# Side-chain swaps in a minibinder for a DUF3368 protein

The surface this binder covers is a patch of helices and an adjoining loop, mixing nonpolar and charged side chains, on a DUF3368 domain-containing protein from Rubrobacteraceae. The binder has 67 residues in three helices. All structures and outcomes here are computed, and none has been confirmed by experiment.

Target: MLAGDARFILDNTAISNFSAVGRMDILRERYGGQLLLTPEVLLEAEKGPRPEPIRQAIEEGWVAVQPLYADSVEYGIFLELRAKGFGLGEASSIAACSTSRTWVFVSDDLDARREASHRGVGVVGTYGVLARWVAEDRMDLKEGNALLRRMIAFGFRSHSDDLREESERLKSRW

Starting binder: DSIVNIARRILYYVLNSKKGRSYESLIVAIIIVIELLEYASKNGDEEEVKELIEALEILVDLAKKKQ

Co-folded model of the target and the binder:
């Protein structure tokens, strides 16, 4: 379902996982030219512990900063999500995806992913990105699992430390 | 600056949208600008803080008119 106009909206949780292990290149190589983040996510990332990788990604041109336009339907959705208590980055990212069938919310925050799913927004997390990378033979399973476990050691709350099941599922679908 | 531009978009929405002028939307917008003020004060940028205070004054004034 990845048409040429597909976009992947990054939240800070996914950025943090890849930056913590020094593997932003996976995002660039798999999704480069399709990656967006909102100014609200950028604000959060710049105030976090590792602002340089995302600054570099933007400077290099493979991540774009895309605001919600204030005269858009999505802006009203942003304020609704803020009223529900979602953070600036989460609310803006989910809202950005809410009116496009081909835009995907990239997040590892369970509550944010659940809200996006309830709104019919496609969702992928770090686990899913790594599983697809392995399924596409861009990294073998052993290396993928080692990388996933490093992310878990840095604080990623993954439901699994083993990419086998999901990578095999993804292979069987094509 | 990205902080001030986030606040300007909130103001634009409020000033140009019937939904944005609701009391609930105004209160949510006020809370967002207060949050942005916290970021701006950590930067130490007096002009950012001044612009955000001006935005907050506008939002509060509009909210008072809705009471």
């Amino acid at each position: 379902m990845l048409a040429g106009d597909a976009r992947f909206i990054l939240d800070n949780t996914a950025i943090s996982n890849f930056s913590a292990v020094g593997r932003m290149d996976i995002l660039r190589e798999r999704y480069g030219g399709q990656l967006l983040l909102t100014p609200e996510v950028l604000l959060e990332a710049e105030k976090g512990p590792r602002p340089e990788p995302i600054r570099q990604a933007i400077e290099e041109g493979w991540v774009a900063v895309q605001p919600l336009y204030a005269d858009s339907v999505e802006y009203g959705i942003f304020l609704e999500l803020r009223a529900k208590g979602f953070g600036l980055g989460e609310a803006s990212s989910i809202a950005a995806c809410s009116t496009s069938r081909t835009w995907v919310f990239v997040s590892d925050d369970l509550d944010a992913r659940r809200e996006a799913s309830h709104r019919g927004v496609g969702v992928v997390g770090t686990y899913g990105v790594l599983a697809r990378w392995v399924a596409e033979d861009r990294m073998d399973l052993k290396e993928g699992n080692a990388l996933l476990r490093r992310m878990i050691a840095f604080g990623f709350r993954s439901h699994s430390d083993d990419l086998r099941e999901e990578s095999e599922r993804l292979k069987s679908r094509w | 600056d990205s902080i001030v531009n986030i606040a300007r978009r909130i103001l634009y929405y409020v000033l140009n949208s019937k939904k944005g002028r609701s009391y609930e939307s105004l209160i949510v917008a006020i809370i967002i600008v207060i949050e942005l003020l916290e970021y701006a004060s950590k930067n130490g940028d007096e002009e950012e803080v001044k612009e955000l205070i001006e935005a907050l004054e506008i939002l509060v004034d509009l909210a008072k008119k809705k009471q």

Every swap is in the binder. Each mutant is compared with its parent, the best design so far, which stays in place unless a mutant improves on it.

## 1. Tyr13Met/Ile31Gln

Tyr13, on helix 1, lies against target Ala70, Tyr75, Gly76 and Leu79. Ile31, on helix 2, grazes target Arg82. Does this mutant gain or lose affinity?

Prediction: It loses a great deal.

No reliable placement emerges. Flexible methionine may be a poor substitute for a broad ring, though either swap could be responsible.

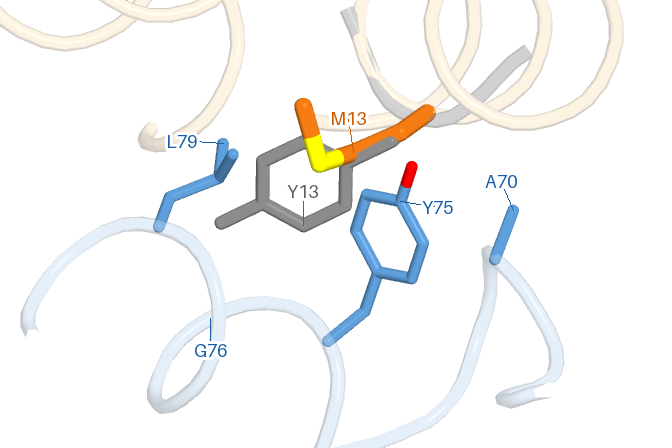
Tyr13Met overlaid on the parent's pose, with the old side chain gray, the new one orange, and target Ala70, Tyr75, Gly76 and Leu79 blue. Each close-up shows one of several predicted models, with close polar atoms joined by dashes; a bond that most other predictions lack is treated as absent in the text.

## 2. Ile3Met/Tyr13Leu

Ile3, early in helix 1, touches target Leu43, while Tyr13 covers the patch around target Gly76. Does the mutant bind more or less avidly?

Prediction: Far less avidly.

Its position is uncertain. Both replacements are hydrophobic, suggesting that shape matters as well as greasiness.

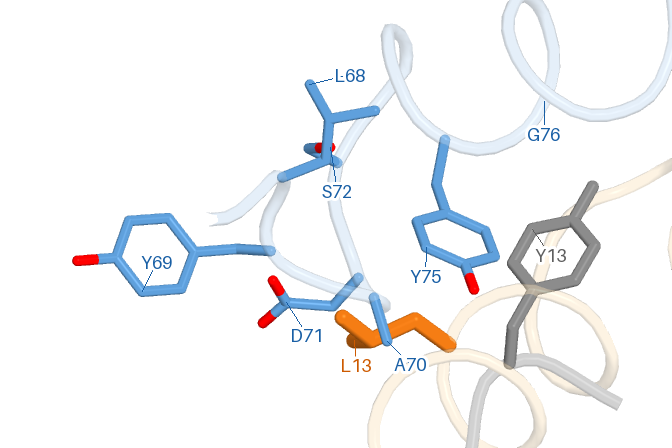
Tyr13Leu overlaid on the parent's pose, near target Ala70, Tyr75 and Gly76.

## 3. Ile6Glu/Arg9Gln/Ile32Leu/Glu35Asp

On helix 1, Ile6 meets target Pro39 and Glu40, and Arg9 meets target Pro67 and Tyr75. On helix 2, Ile32 contacts target Phe78, Arg82 and Leu88, while Glu35 salt-bridges Arg82 and touches Leu88. Is the change neutral for binding?

Prediction: No, it is highly detrimental.

No dependable complex results. Glu6 might repel target Glu40, and the shorter Asp35 might struggle to reach target Arg82.

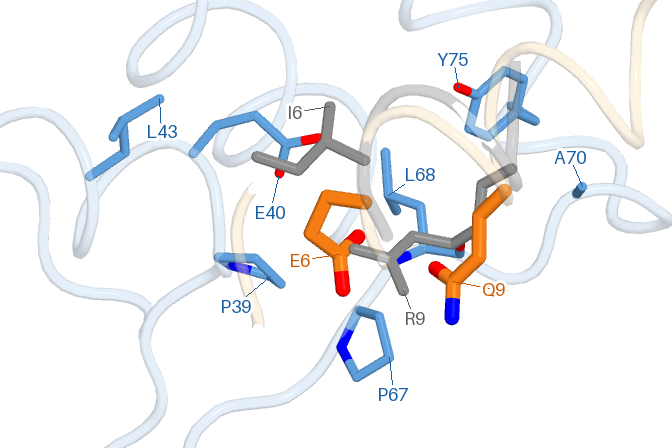
Ile6Glu and Arg9Gln overlaid on the parent's pose, near target Pro39, Glu40, Pro67 and Tyr75.

## 4. Val28Thr/Ile32Thr

On helix 2, Val28 rests against target Leu79 and Ala83, and Ile32 against target Phe78, Arg82 and Leu88. What is the net effect on binding?

Prediction: A net gain, making this the parent.

Thr28 keeps valine's contacts and adds target Arg82. Thr32 gives up target Leu88 but keeps Phe78 and hydrogen-bonds to Arg82. Threonine retains a branched shape while adding a hydroxyl, which plausibly suits an arginine with nonpolar neighbors. Helix 1 also adjusts: Arg9 gains a hydrogen bond to target Tyr75 as Ile10 loses one.

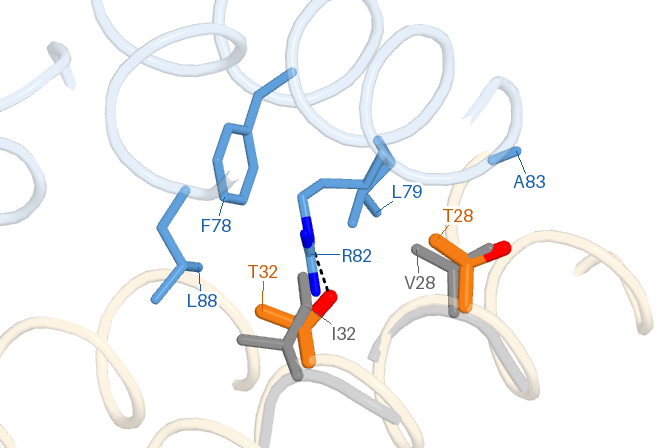
Ile32Thr and Val28Thr with target Phe78, Leu79, Arg82, Ala83 and Leu88.

## 5. Ser2Leu/Tyr12Ser/Ile31Asp/Leu59Ile

Ser2 on helix 1 and Leu59 on helix 3 make no lasting target contact. Tyr12 and Ile31 only brush target Ala70 and Arg82, respectively. Do these swaps strengthen, weaken or preserve binding?

Prediction: They strengthen it, and all are carried forward.

Leu2 settles against target Pro39, Leu42 and Leu43, while binder Asp1 leaves Pro39. Ser12 and Ile59 have no stable contacts, and Asp31 remains marginal. Covering that hydrophobic patch is the likeliest explanation, although Leu2 is not tested alone.

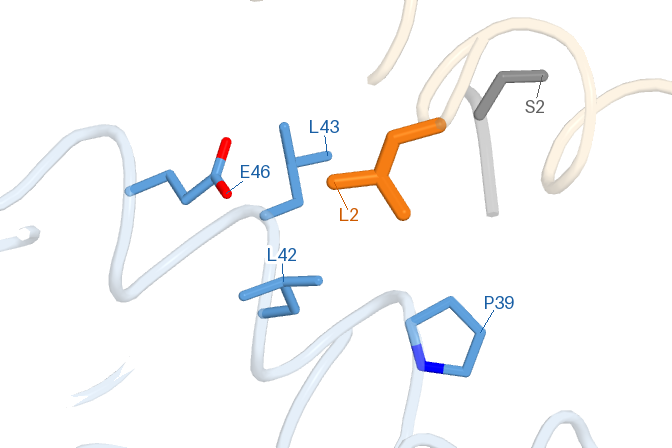
Ser2Leu with target Pro39, Leu42, Leu43 and Glu46.

## 6. Ile3Thr/Tyr13Leu/Thr32Asp/Leu36Phe

Ile3 touches target Leu43, and Tyr13 now meets target Ser72, Tyr75, Gly76 and Leu79. Thr32 contacts target Phe78 and hydrogen-bonds to Arg82; Leu36 skims target Leu43 and Leu88. Is affinity gained or lost?

Prediction: Much is lost.

The binder cannot be placed with confidence. Asp32 could in principle pair with target Arg82, but any benefit may be swamped by the other swaps, including the loss of Tyr13's ring.

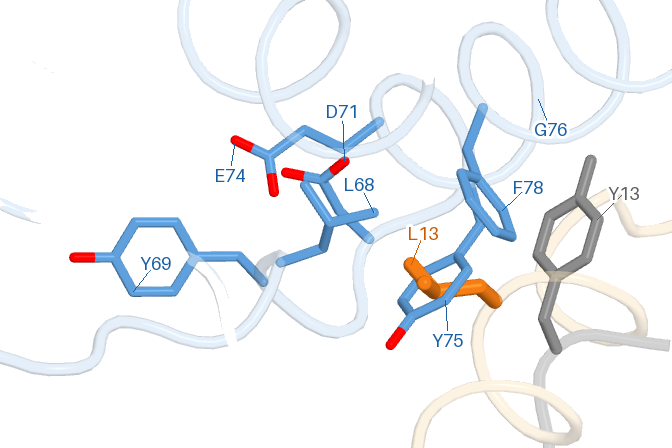
Tyr13Leu overlaid on the parent's pose, near target Tyr75, Gly76 and Phe78.

## 7. Arg9Met/Thr32Gln

Arg9 lies along target Pro67 and Tyr75, while Thr32 touches target Phe78 and hydrogen-bonds to Arg82. Is the mutant more or less avid than its parent?

Prediction: Much less avid.

The binder sits differently, and neither new residue holds a target contact. Methionine lacks arginine's charged tip, and glutamine may be too long for threonine's place.

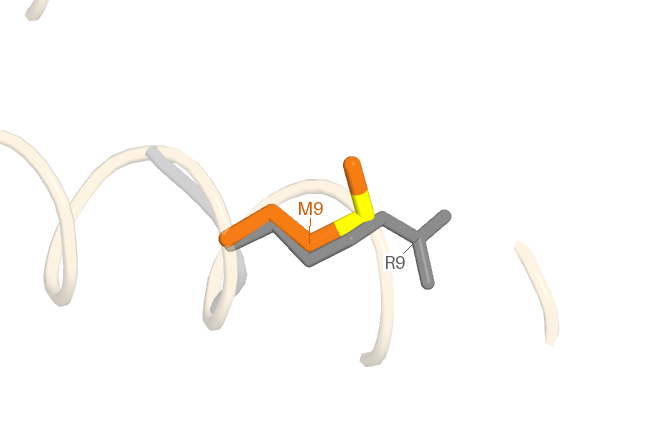
Arg9Met with the parent overlaid on the new pose and no target residue near enough to draw.

## 8. Ser25Glu/Asp31Tyr

These helix 2 residues lightly touch target Leu79 and Arg82, respectively. Is replacing them neutral for binding?

Prediction: Yes, roughly neutral, so the parent stays.

Glu25 brushes target Gly76 and Leu79, and Tyr31 still only grazes target Arg82. Both positions seem peripheral enough to accept quite different chemistry.

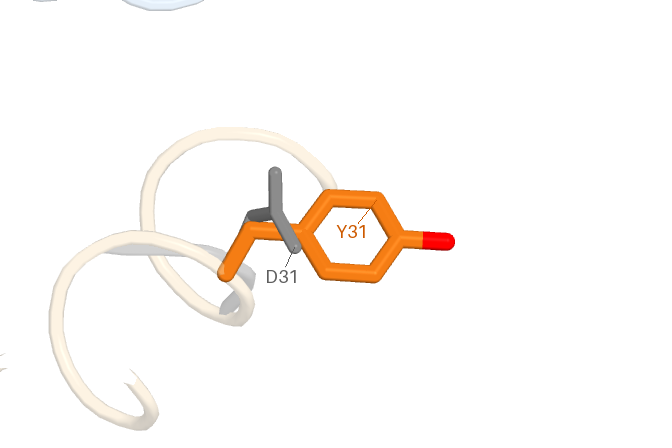
Asp31Tyr, with no target residue near enough to draw.

## 9. Ile10Ser/Tyr13Phe/Ala29Lys/Asp31Lys

Ile10 contacts target Phe78, and Tyr13 covers the patch around target Gly76. Ala29 and Asp31 skim target Leu79 and Arg82, respectively. What happens to binding overall?

Prediction: A large net loss.

The binder adopts another pose, where Lys29 touches target Val65 and hydrogen-bonds to Gln66 while the other new residues lack steady contacts. Lost hydrophobic bulk at position 10 or added positive charge near target Arg82 could contribute, so Tyr13's hydroxyl cannot be singled out.

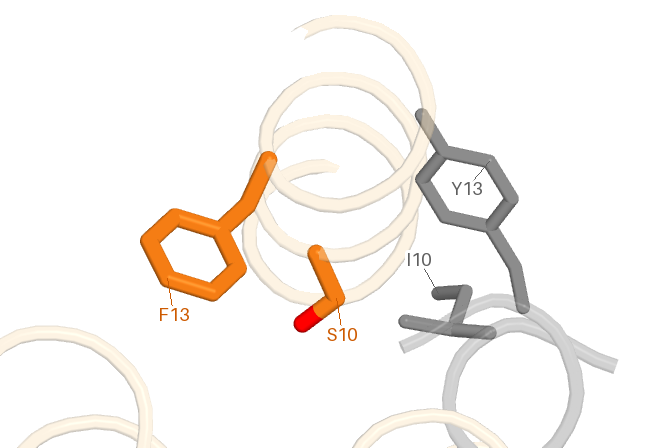
Tyr13Phe and Ile10Ser with the parent overlaid on the new pose and no target residue near enough to draw.

## 10. Ile10Leu/Ala29Ser

Ile10, on helix 1, leans on target Phe78, and Ala29, on helix 2, grazes target Leu79. Is binding likely to strengthen, weaken or hold?

Prediction: It strengthens, and this mutant becomes the parent.

Leu10 nestles against target Tyr75 and Leu79, with a backbone hydrogen bond to Tyr75. Ser29 remains marginal. Leucine branches farther from the backbone than isoleucine and probably fits this surface better, even though Arg9 loses its packing with target Tyr75 and Thr32 with target Phe78.

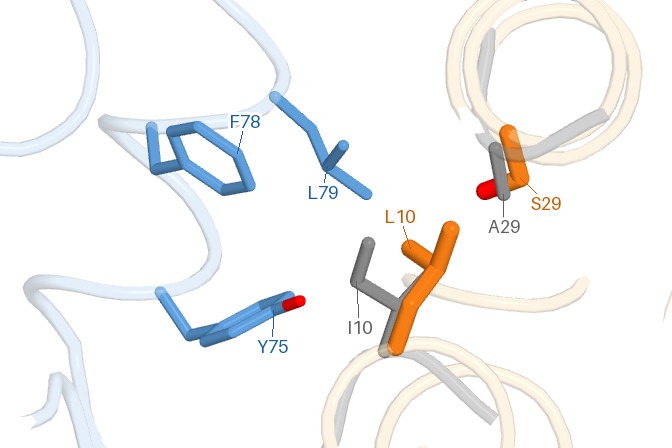
Ile10Leu and Ala29Ser with target Tyr75, Phe78 and Leu79.

## 11. Tyr13Pro/Ser25Asn

Tyr13 spans target Ala70, Tyr75, Gly76 and Leu79, while Ser25 brushes Leu79. Does affinity rise or fall?

Prediction: It falls sharply.

Pro13 reaches only target Ala70 and Tyr75, and Asn25 stays peripheral. Leu2 and Leu10 lose packing, despite a new salt bridge from Arg9 to target Glu40. Proline covers less surface and, lacking a backbone NH, may distort helix 1.

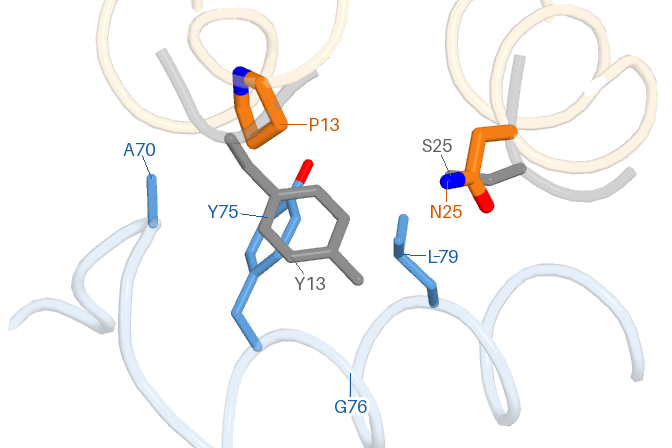
Tyr13Pro and Ser25Asn with target Ala70, Tyr75, Gly76 and Leu79.

## 12. Leu2Tyr/Leu10Met

Leu2 covers target Pro39, Leu42 and Leu43; Leu10 sits against target Tyr75 and Leu79. Does this mutant bind more or less avidly?

Prediction: Less avidly.

Tyr2 misses target Pro39. Met10 keeps the backbone hydrogen bond but shifts its packing to target Phe78, and Ile6 loses target Leu43. Both sites appear to favor leucine's compact shape.

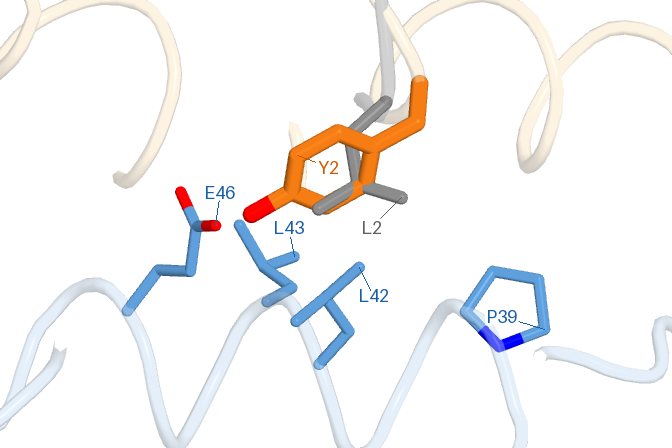
Leu2Tyr with target Pro39, Leu42, Leu43 and Glu46.

## 13. Leu2Phe/Ile3Thr/Ile6Ala/Arg9Lys

Together, Leu2, Ile3 and Ile6 cover target Pro39, Glu40, Leu42 and Leu43, while Arg9 touches target Pro67. Is this reworking of helix 1 neutral for binding?

Prediction: No, it is very damaging.

No trustworthy pose is found. Threonine and alanine remove hydrophobic surface, which a larger ring at position 2 presumably cannot replace.

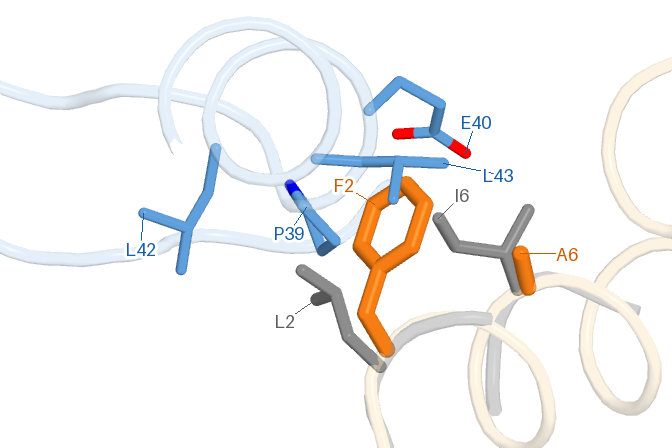
Leu2Phe and Ile6Ala overlaid on the parent's pose, near target Pro39, Glu40, Leu42 and Leu43.

## 14. Leu2Gln/Ile6Phe

Both old residues contact target Pro39 and Leu43; Leu2 also reaches Leu42, and Ile6 reaches Glu40. What is the net effect on binding?

Prediction: A heavy loss.

The binder shifts, leaving Gln2 with only target Pro39 and Phe6 with only target Glu40. Arg9 and Tyr13 lose contacts with the target loop. Glutamine is probably too polar here, and phenylalanine may be too bulky.

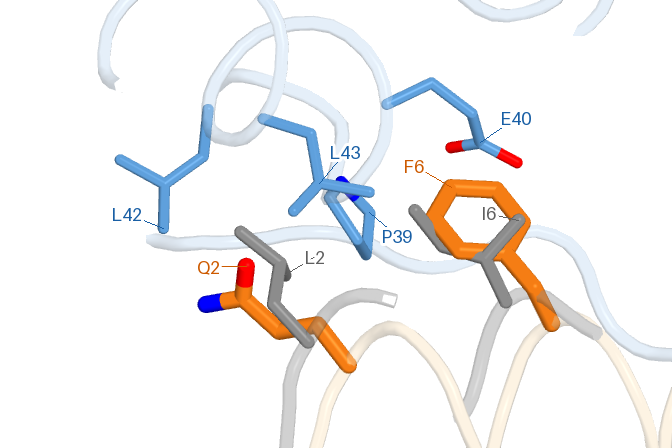
Ile6Phe and Leu2Gln with target Pro39, Glu40, Leu42 and Leu43.

## 15. Tyr13Pro/Tyr39Leu

Tyr13 covers the patch around target Gly76, while binder Tyr39, on helix 2, rests on target Leu43 and Lys47. Is binding strengthened, weakened or preserved?

Prediction: Greatly weakened.

The pose moves. Pro13 again keeps only target Ala70 and Tyr75, Leu39 merely grazes target Leu43, and Leu2, Leu10 and Thr28 each lose packing. Both rings seem to offer reach that their replacements lack, though proline may explain much of the damage.

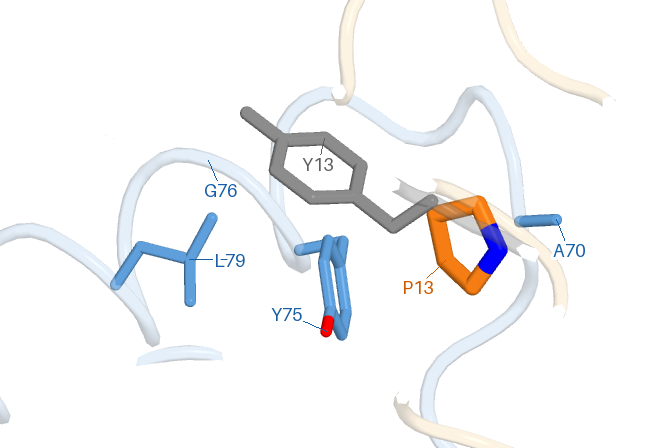
Tyr13Pro with target Ala70, Tyr75, Gly76 and Leu79.

## 16. Arg9Leu/Glu35Arg

Arg9 touches target Pro67, while Glu35 salt-bridges target Arg82 and contacts Leu88. Does the mutant gain or lose affinity?

Prediction: It suffers a large loss.

The binding arrangement is unresolved. Arg35 would put a positive charge beside target Arg82, likely turning attraction into repulsion; removing Arg9 may add to the cost.

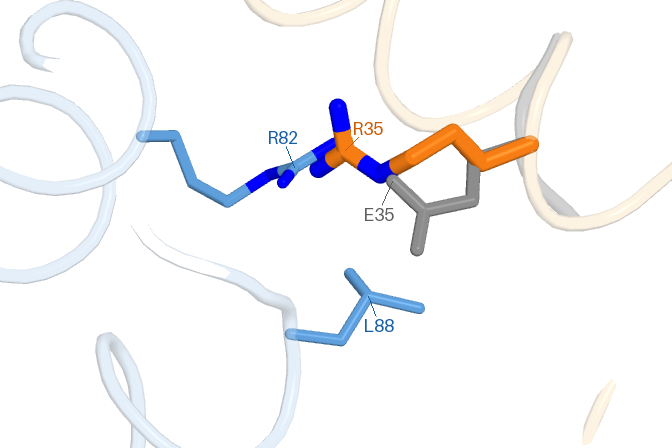
Glu35Arg overlaid on the parent's pose, near target Arg82 and Leu88.

## 17. Leu10Glu/Thr32Asn

Leu10 lies against target Tyr75 and Leu79, and Thr32 hydrogen-bonds to target Arg82. Is the mutant more or less avid?

Prediction: Less avid.

Asn32 preserves the hydrogen bond. Glu10 touches and hydrogen-bonds to target Tyr75 but abandons Leu79. Arg9 gains a salt bridge to target Glu40, while Ile6 and Tyr13 lose some packing. The new polar contacts apparently fail to repay the lost nonpolar ones.

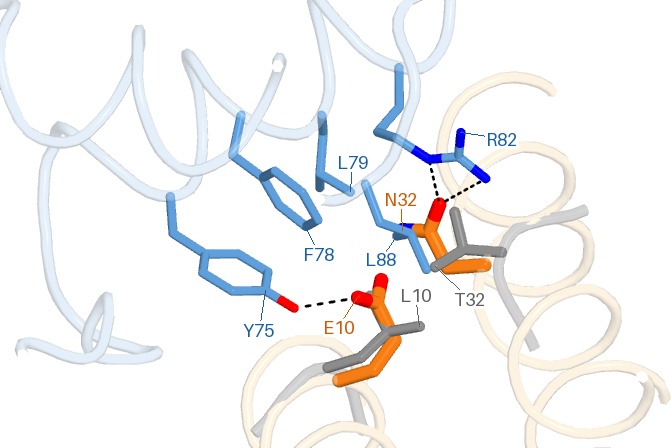
Leu10Glu and Thr32Asn with target Tyr75, Phe78, Leu79, Arg82 and Leu88.

## 18. Lys19Glu/Val60Lys/Asp61Lys/Lys65Glu

Lys19, in a binder loop, salt-bridges target Glu80. The other residues are on helix 3, without lasting target contacts. Are these swaps neutral for binding?

Prediction: No, they are strongly detrimental.

The salt bridge disappears, the pose shifts, and Leu2 and Ile6 lose contacts. Repulsion between Glu19 and target Glu80 is a plausible cause, though the helix 3 swaps could act indirectly.

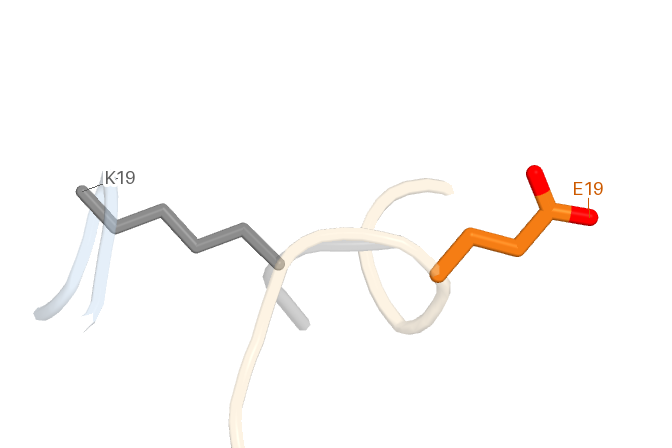
Lys19Glu with the parent overlaid on the new pose and no target residue near enough to draw.

## The resulting design

The best design overall is mutant 10, carrying Ser2Leu/Ile10Leu/Tyr12Ser/Val28Thr/Ala29Ser/Ile31Asp/Ile32Thr/Leu59Ile. It is predicted to bind far better than the starting binder, with a confidently modelled interface.

Final binder: DLIVNIARRLLSYVLNSKKGRSYESLITSIDTVIELLEYASKNGDEEEVKELIEALEIIVDLAKKKQ

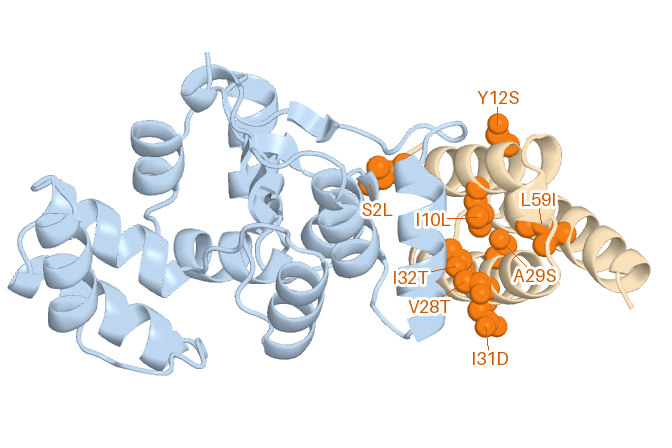
The whole final complex, with the target pale blue, the binder pale orange and side chains that differ from the start as orange spheres.

## What this target wants

On helix 1, the predictions favor medium-sized aliphatic side chains: Leu2, Ile3 and Ile6 over the target patch around Pro39 and Leu43, and Leu10 against target Tyr75 and Leu79. They also favor keeping Tyr13 across target Gly76 and Arg9 beside target Pro67. Every mutant replacing either fares far worse, although always with other swaps present.

Around target Arg82, they favor small polar residues and a complementary charge: Thr28, Thr32 and Glu35. Binder Lys19 pairs with target Glu80, while binder Tyr39 and Asn43 meet target Lys47 through packing and a hydrogen bond, respectively. Binder positions 25 and 31 look more permissive.

The predictions argue against rings or polar groups at binder positions 2 and 6, polar residues at 10, proline in helix 1, and charge reversals at 19 or 35.